Q: One helical glutamate on the target, a land plant glutaredoxin, is ringed by residues from this nanobody's CDR2 loop. Both chains are numbered sequentially, without an antibody scheme.

The target is: MATDKVSQLISSNAVQVFTKPYCGFCRRVRQLLKELRAEFKTYDLEWEPDGREMQKALAELTGRSTVPNVFIGGKNVGGCDEITSLHEAGKLVPMLTESGALPEVVAEAQGLPISA

The starting nanobody is: QVQLVETGGGLVQPGGSLRLSCTASGFTSEFGYENWVRQAPGKGLEWLSGISTFFGRIYYADSVKGRFTISRDNAKNTLYLQMNSLQPDDTAVYFCARIDRGAGNRATLYWGQGTQVTVSS

Computed backbone of the complex, before any changes:
Amino acid sequence: MATDKVSQLISSNAVQVFTKPYCGFCRRVRQLLKELRAEFKTYDLEWEPDGREMQKALAELTGRSTVPNVFIGGKNVGGCDEITSLHEAGKLVPMLTESGALPEVVAEAQGLPISA
Amino acid sequence: QVQLVETGGGLVQPGGSLRLSCTASGFTSEFGYENWVRQAPGKGLEWLSGISTFFGRIYYADSVKGRFTISRDNAKNTLYLQMNSLQPDDTAVYFCARIDRGAGNRATLYWGQGTQVTVSS
Repeated sequence: MATDKVSQLISSNAVQVFTKPYCGFCRRVRQLLKELRAEFKTYDLEWEPDGREMQKALAELTGRSTVPNVFIGGKNVGGCDEITSLHEAGKLVPMLTESGALPEVVAEAQGLPISA
Repeated sequence: QVQLVETGGGLVQPGGSLRLSCTASGFTSEFGYENWVRQAPGKGLEWLSGISTFFGRIYYADSVKGRFTISRDNAKNTLYLQMNSLQPDDTAVYFCARIDRGAGNRATLYWGQGTQVTVSS
């Protein structure tokens, strides 16, 4: 039930963030993604009726019980520190692009016909 | 520094199969989009299939869906195209092409030299 719903959210969205209200690190992650203009979805583990079951399922799936808990392209990338580290390493924007959360910006300009 | 090298082309009878390989070297980014593209005699480029290197997402042109299978061995940095049920109109030079995404999300397009595939009785 909750395990299936976690898997569905992760697979359905290029970026899925599990959050709680009044979470400063969650706000920092959302702010970074907004500044990058990335498509993302959030799921509130406190306000949603099934949030506790969802958090338990996330902990079993990832070993991580904290928020924010971020998935890009179905891959668990971690929380605020991990996302910030990816960005500082120049890896976050290419990862977001490959996940579909950002548009491809150069492929057609290079003359390669791409159908996706 | 960077290089794409295709192998595996050749002469095959109609209905036959071939597996093409493309070995990538010198690329340091884990974020790429690797493609097979062909050019038949007297024709333009036709995109066939692509695979993203980090998440492994696969795409096919409708014209080859069901007959061709793309795959990648990330440990060997090698892209494959398994071609089945080949017909004379599949005769072409087959290229691999990589859109390489480095730091800052800058994309650069690299081409291999191509490998000839000829389907004939």

How should I read the comparisons?

A: Every structure and binding effect here is a computed prediction, not a measurement. Each candidate is compared with the parent sequence, the best design up to that point, and only improvements carry forward.

Q: The binder's Arg57, in CDR2, hydrogen-bonds to the backbone of target Glu98 and Ser99. Would you expect threonine in place of Arg57 to loosen the hold?

A: Yes, the predicted hold is far looser, and no reliable pose emerges. Threonine is probably too short to reach that backbone.

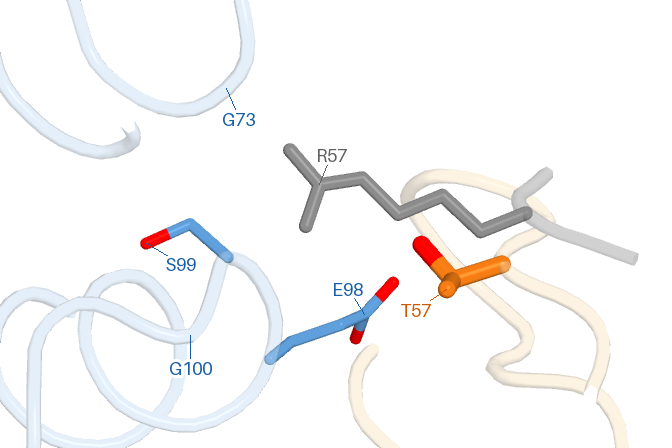
Threonine (orange) in place of Arg57 (gray), with target Glu98 and Ser99 (blue). In every panel, a dashed line is a polar contact in that particular model; the discussion ignores those that don't recur across predictions.

Q: Phe31, in CDR1, rests on target Lys91, Pro94 and Met95. With tryptophan in place of Phe31, would the binder hold more firmly?

A: No, much less firmly in the prediction, which leaves its placement uncertain. The larger ring may not fit this patch.

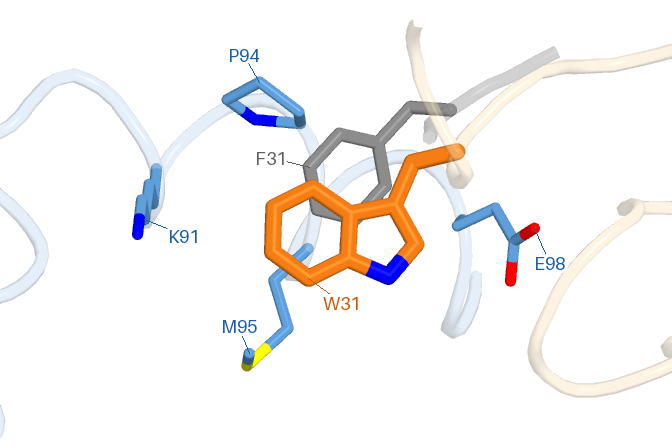
Tryptophan in place of Phe31, with target Lys91, Pro94 and Met95.

Q: Arg101, in CDR3, lies against target Thr97 and forms a salt bridge with Glu104. Rate asparagine in place of Arg101: helps, hurts, or neutral?

A: It hurts predicted binding badly, leaving no dependable pose. A short polar side chain may lack the packing that arginine's hydrocarbon stem supplies.

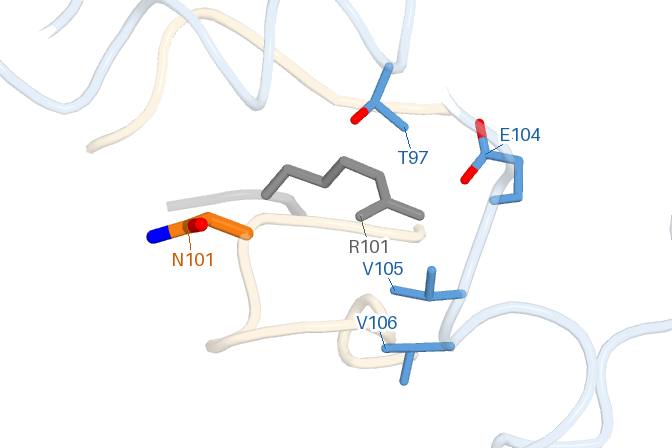
Asparagine in place of Arg101, laid onto the parent's pose, with target Thr97 and Glu104.

Q: In CDR2, Ser52 hydrogen-bonds to target Glu98, which Gly56 only grazes. Should glycine in place of Ser52 and threonine in place of Gly56 loosen the hold?

A: Yes, the computed hold loosens greatly, and the pose is unresolved. Either a lost hydroxyl or a strained loop could be responsible.

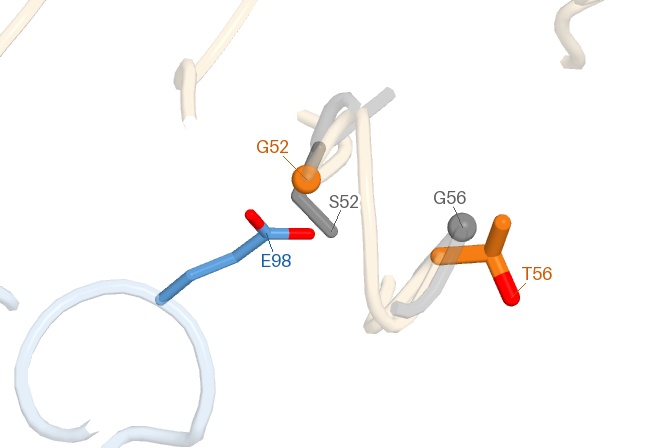
Glycine in place of Ser52 and threonine in place of Gly56, with target Glu98.

Q: Tyr33, in CDR1, brushes target Ile114, while Phe54, in CDR2, covers target Lys75 and Met95. Would isoleucine in place of each give a firmer grip?

A: No, a far weaker one is predicted. Both rings go at once and no trustworthy pose remains, so neither replacement can be singled out.

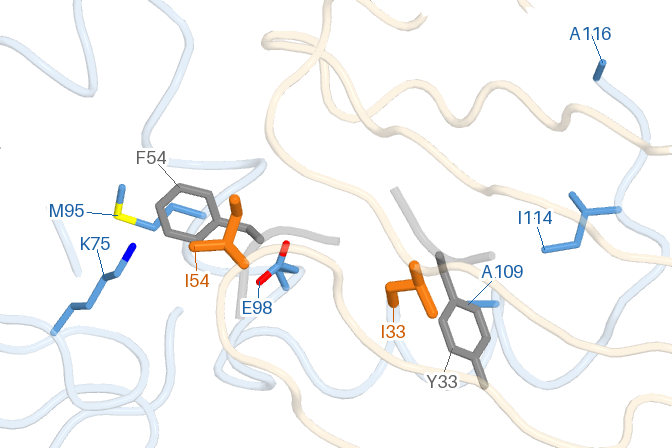
Isoleucine in place of both Tyr33 and Phe54, with target Lys75, Met95 and Ile114.

Q: Thr53, in CDR2, hardly meets target Glu98. How does tyrosine in place of Thr53 rate?

A: Neutral in the prediction, so it is not kept. Tyrosine also just skims Glu98, apparently adding no useful surface.

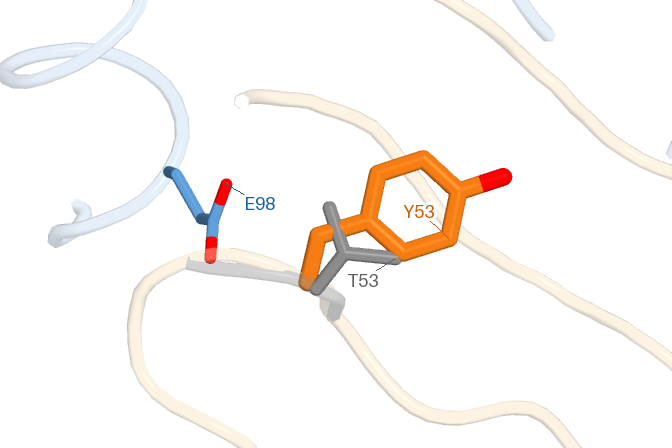
Tyrosine in place of Thr53, with target Glu98.

Q: Ala103, in CDR3, grazes target Gly90. Would you expect histidine in place of Ala103 to loosen the hold?

A: No, the modelled hold is about the same, and alanine stays. Histidine finds no steady partner, suggesting a peripheral position, and binder Asn105 slips off target Val93.

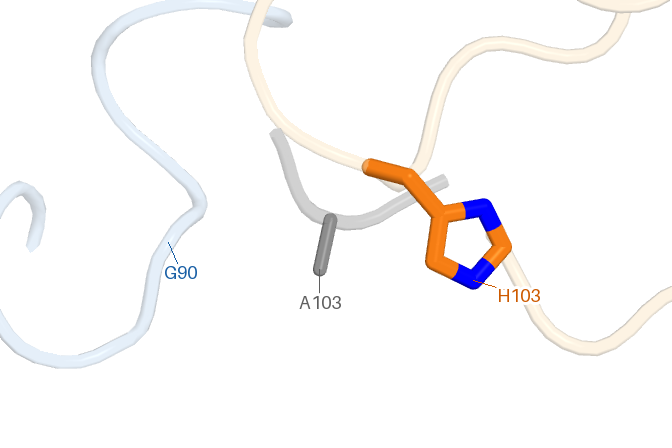
Histidine in place of Ala103, with target Gly90.

Q: Would leucine in place of Arg101, the residue touching target Thr97 and Glu104, make the binder hold more firmly?

A: Yes, far more firmly by prediction, and this becomes the parent sequence. Leucine gives up the salt bridge but stays against Thr97. In CDR1, the Gly32 backbone now hydrogen-bonds to target Glu98, while Tyr33 lies against Glu98 and bonds to the Thr97 backbone. Compact nonpolar packing seems to matter more here than charge, perhaps letting CDR1 settle closer.

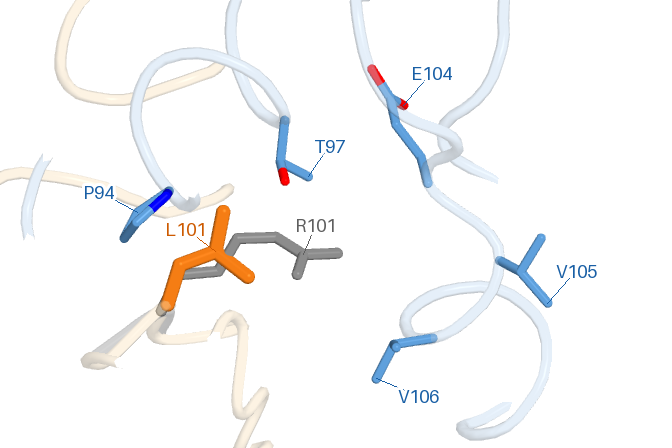
Leucine in place of Arg101, with target Thr97 and Glu104.

Q: Phe55, in CDR2, nestles among target Ile72, Gly73, Lys75, Met95, Glu98 and Ser99. Rate glutamate in place of Phe55, with tyrosine in place of the peripheral Thr53.

A: The pair hurts predicted binding severely. Both new residues make backbone hydrogen bonds to target Glu98, but the glutamate packs only against Gly73. Since the tyrosine alone is neutral in the earlier parent, the likely cause is putting a charge where the ring sits.

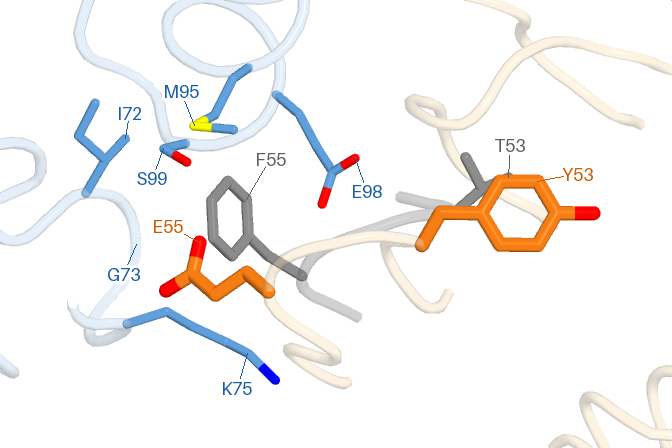
Glutamate in place of Phe55 and tyrosine in place of Thr53, with target Ile72, Gly73, Met95 and Glu98.

Q: The binder's Ala107, in CDR3, sits against target Val106. Should arginine in place of Ala107 loosen the hold?

A: No, the expected hold is essentially unchanged, so alanine stays. Arginine trades that packing for a salt bridge with target Glu108, plausibly an even exchange.

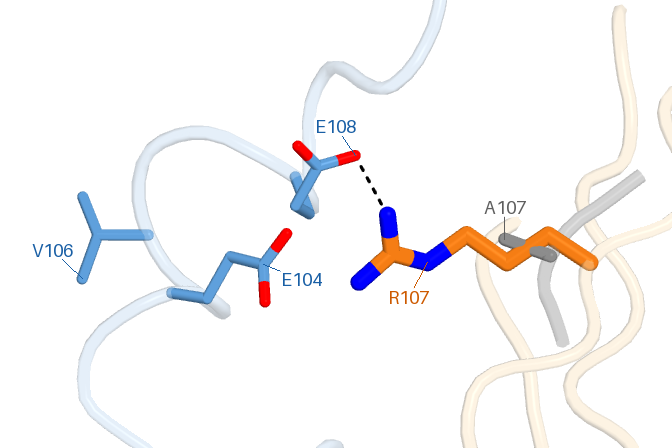
Arginine in place of binder Ala107, with target Val106 and Glu108.

Q: With asparagine in place of Phe54, the ring on target Lys75 and Met95, would the grip be firmer?

A: No, it is predicted to be weaker. Asparagine hydrogen-bonds to Lys75 but leaves Met95, and the polar contacts apparently do not repay the lost packing.

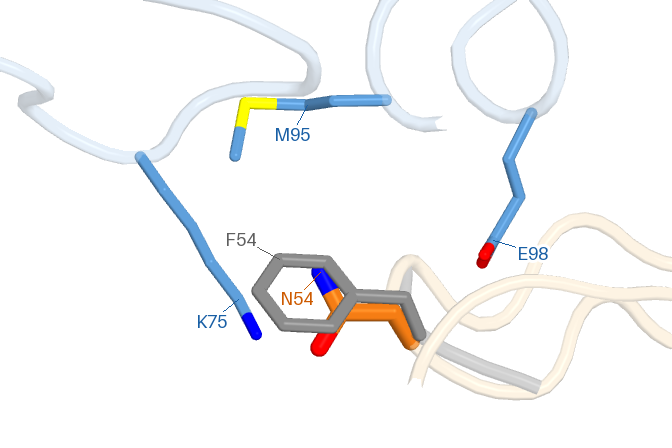
Asparagine in place of Phe54, with target Lys75, Met95 and Glu98.

Q: Tyr33 now engages target Thr97 and Glu98. How would you rate isoleucine in place of Tyr33, plus leucine in place of Phe54 over target Lys75 and Met95?

A: They hurt greatly in the prediction. Isoleucine cannot make tyrosine's hydrogen bond to Thr97, and leucine keeps the backbone bond to Glu98 without the ring's packing. Either loss may contribute.

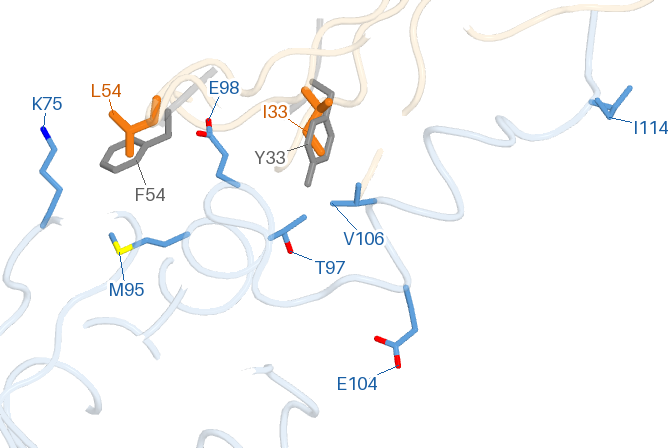
Isoleucine in place of Tyr33 and leucine in place of Phe54, with target Lys75, Met95, Thr97 and Glu98.

Q: Phe31 covers target Lys91, Pro94 and Met95, and Ala103 brushes target Gly90. Would you expect leucine in place of Phe31 and glycine in place of Ala103 to loosen the hold?

A: Yes, the computed hold loosens sharply, with no credible pose. Losing the flat ring or making CDR3 more flexible could each play a part.

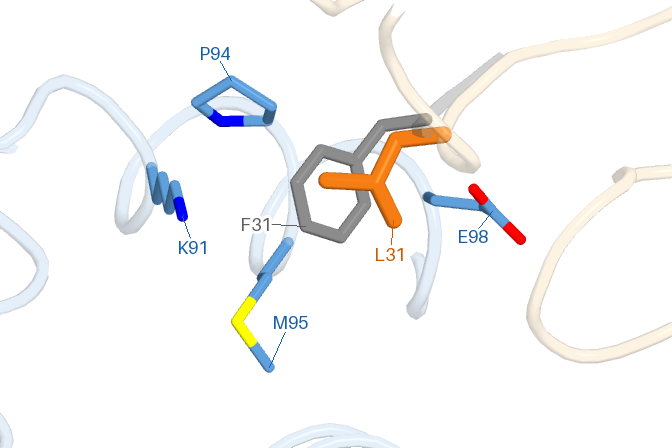
Leucine in place of Phe31, with target Lys91, Pro94 and Met95.

Q: Would aspartate in place of binder Ala107, against target Val106, give a firmer hold?

A: No, a far weaker one is predicted. The binder shifts, aspartate pairs with target Lys34, and binder Asn105 loses target Val93 and Thr97. Repulsion from the target's nearby Glu104 and Glu108 may drive the move.

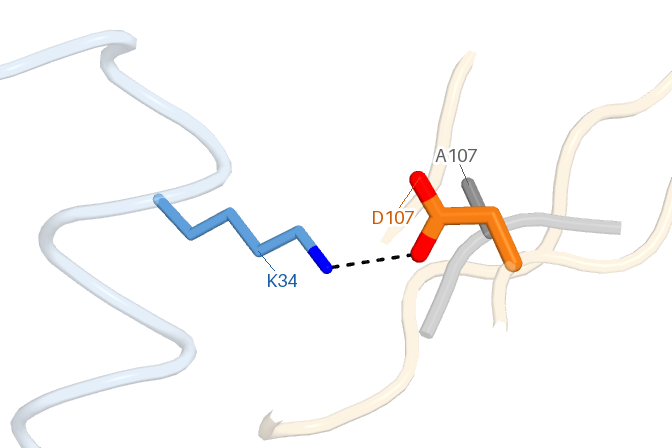
Aspartate in place of binder Ala107, with target Lys34 and the parent laid onto the new pose.

Q: Phe54 and Phe55 both lie on target Lys75 and Met95. Rate arginine in place of Phe54 with alanine in place of Phe55: helps, hurts, or neutral?

A: The pair hurts modelled binding severely, and the binder cannot be placed reliably. Removing both rings probably strips CDR2 of much of its nonpolar contact.

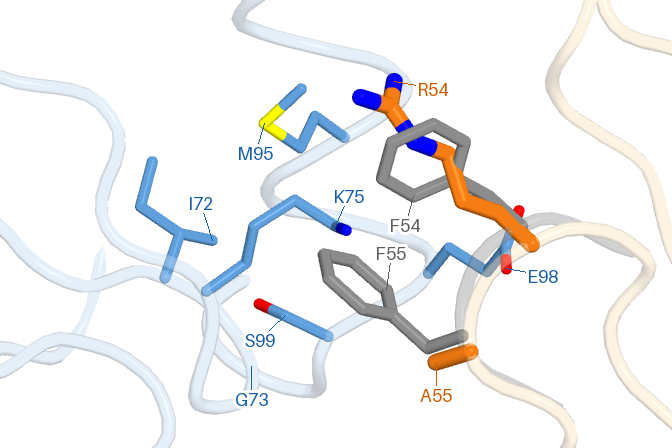
Arginine in place of Phe54 and alanine in place of Phe55, laid onto the parent's pose, with target Ile72, Lys75 and Met95.

Q: Glu30, in CDR1, forms a salt bridge with target Lys91. Would you expect arginine in place of Glu30 to loosen the hold?

A: Yes, the predicted hold loosens. Arginine merely grazes target Glu98, and binder Phe31 also loses Lys91. Reversing the charge probably turns attraction into repulsion.

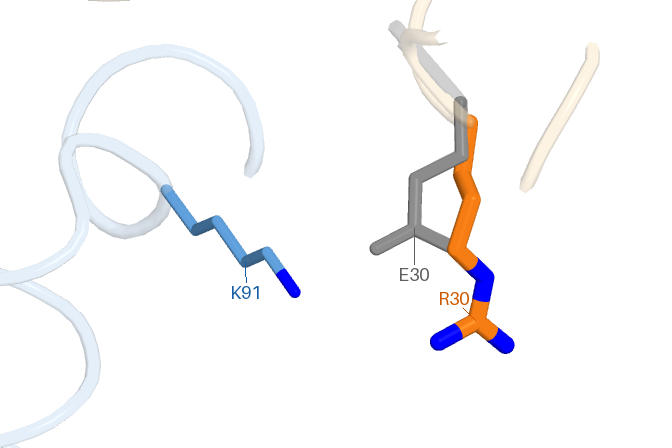
Arginine in place of Glu30, with target Lys91.

Q: The binder's Gly104, in CDR3, has no lasting contact with the target. Would threonine in place of Gly104 give a firmer grip?

A: Yes, the computed grip is firmer, and this becomes the parent sequence. Threonine only brushes target Val93. Binder Leu101 gains packing against target Glu98, while binder Asn105 draws back from target Val93 and Thr97. These contacts do not clearly explain the gain.

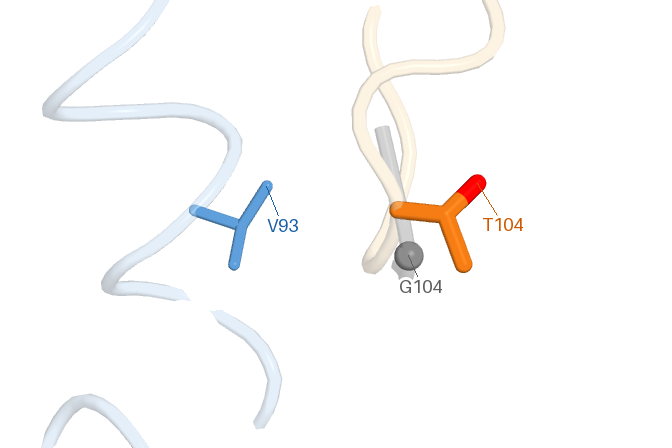
Threonine in place of binder Gly104, with target Val93.

Q: Asn105 now only skims target Val93, Thr97, Glu104 and Val105, and binder Ala107 rests lightly around target Val106. How do glycine in place of Asn105 and leucine in place of Ala107 rate?

A: Together they help predicted binding, and both enter the parent sequence. Leucine packs against target Val105, Glu108 and Ala109, while glycine makes little contact. The pose shifts, bringing framework Leu45 against target Ser115 and into a backbone hydrogen bond with Ala116. Added packing is a plausible reason, though neither replacement is tested alone.

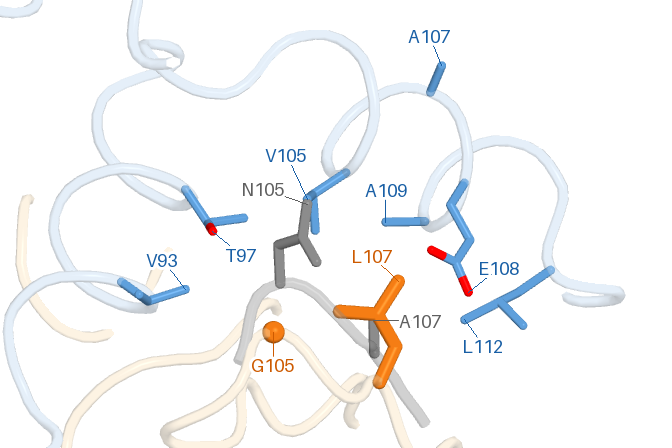
Glycine in place of Asn105 and leucine in place of binder Ala107, with target Val93, Val105, Glu108 and Ala109.

Q: Leu101 meets target Pro94, Thr97 and Glu98, and Leu107 meets target Val105, Glu108 and Ala109. With tyrosine in place of Leu101 and arginine in place of Leu107, would the binder hold more firmly?

A: No, far less firmly in the prediction. Tyrosine keeps the same partners, but arginine loses leucine's packing, and binder Tyr33 lets go of target Thr97 and Glu98. The ring may crowd CDR1, or the loss at 107 may dominate.

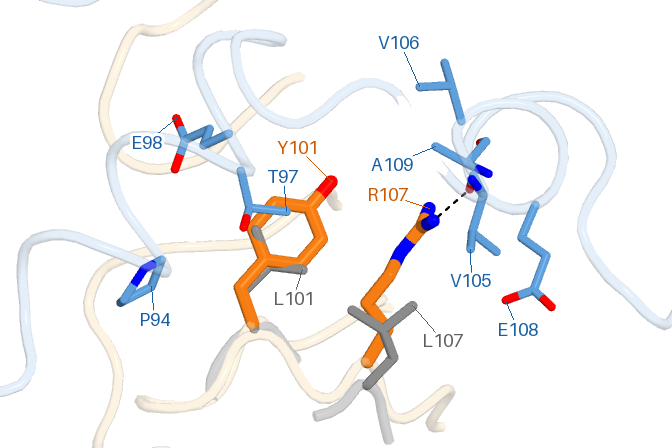
Tyrosine in place of Leu101 and arginine in place of Leu107, with target Pro94, Thr97, Glu98, Val105 and Glu108.

Q: Which candidate ranks highest overall?

A: The one carrying Leu101, Thr104, Gly105 and Leu107, all in CDR3. Its predicted binding is far better than the start's, and its interface is modelled with confidence.

Its sequence is: QVQLVETGGGLVQPGGSLRLSCTASGFTSEFGYENWVRQAPGKGLEWLSGISTFFGRIYYADSVKGRFTISRDNAKNTLYLQMNSLQPDDTAVYFCARIDLGATGRLTLYWGQGTQVTVSS

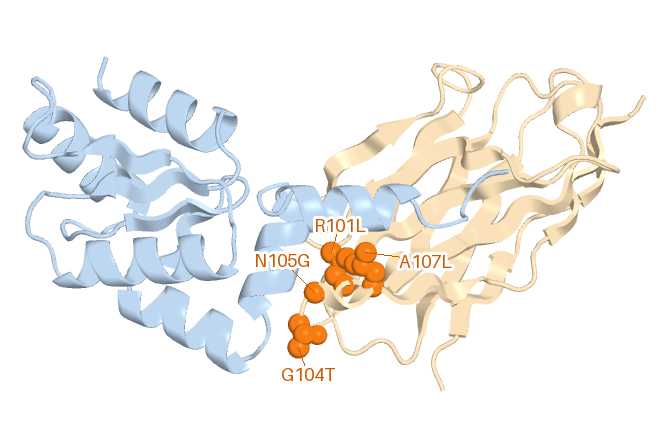
The whole final complex, with the target pale blue, the binder pale orange and the side chains that differ from the start as orange spheres.

Q: What does this target want from a binder?

A: The predictions favor surrounding target Glu98 with hydrogen bonds, from binder Ser52 and the backbone of Gly32, Phe54 and Phe55. Beside it, binder Tyr33 and Arg57 reach the target backbone at Thr97 and Ser99. Phenylalanines at binder positions 31, 54 and 55 cover the patch around target Met95, and an acid at 30 pairs with target Lys91.

In CDR3, they favor leucine at 101, threonine at 104, and glycine at 105 together with leucine at 107. Nonpolar binder residues, including Val37, Leu45, Ile99, Leu109 and Trp111, cradle the target's tail around Ile114. They disfavor swapping out the aromatic rings, shortening Arg57, a positive charge at 30, a short polar side chain at 101 and an acid at 107. A new salt bridge alone is no assurance of better predicted binding.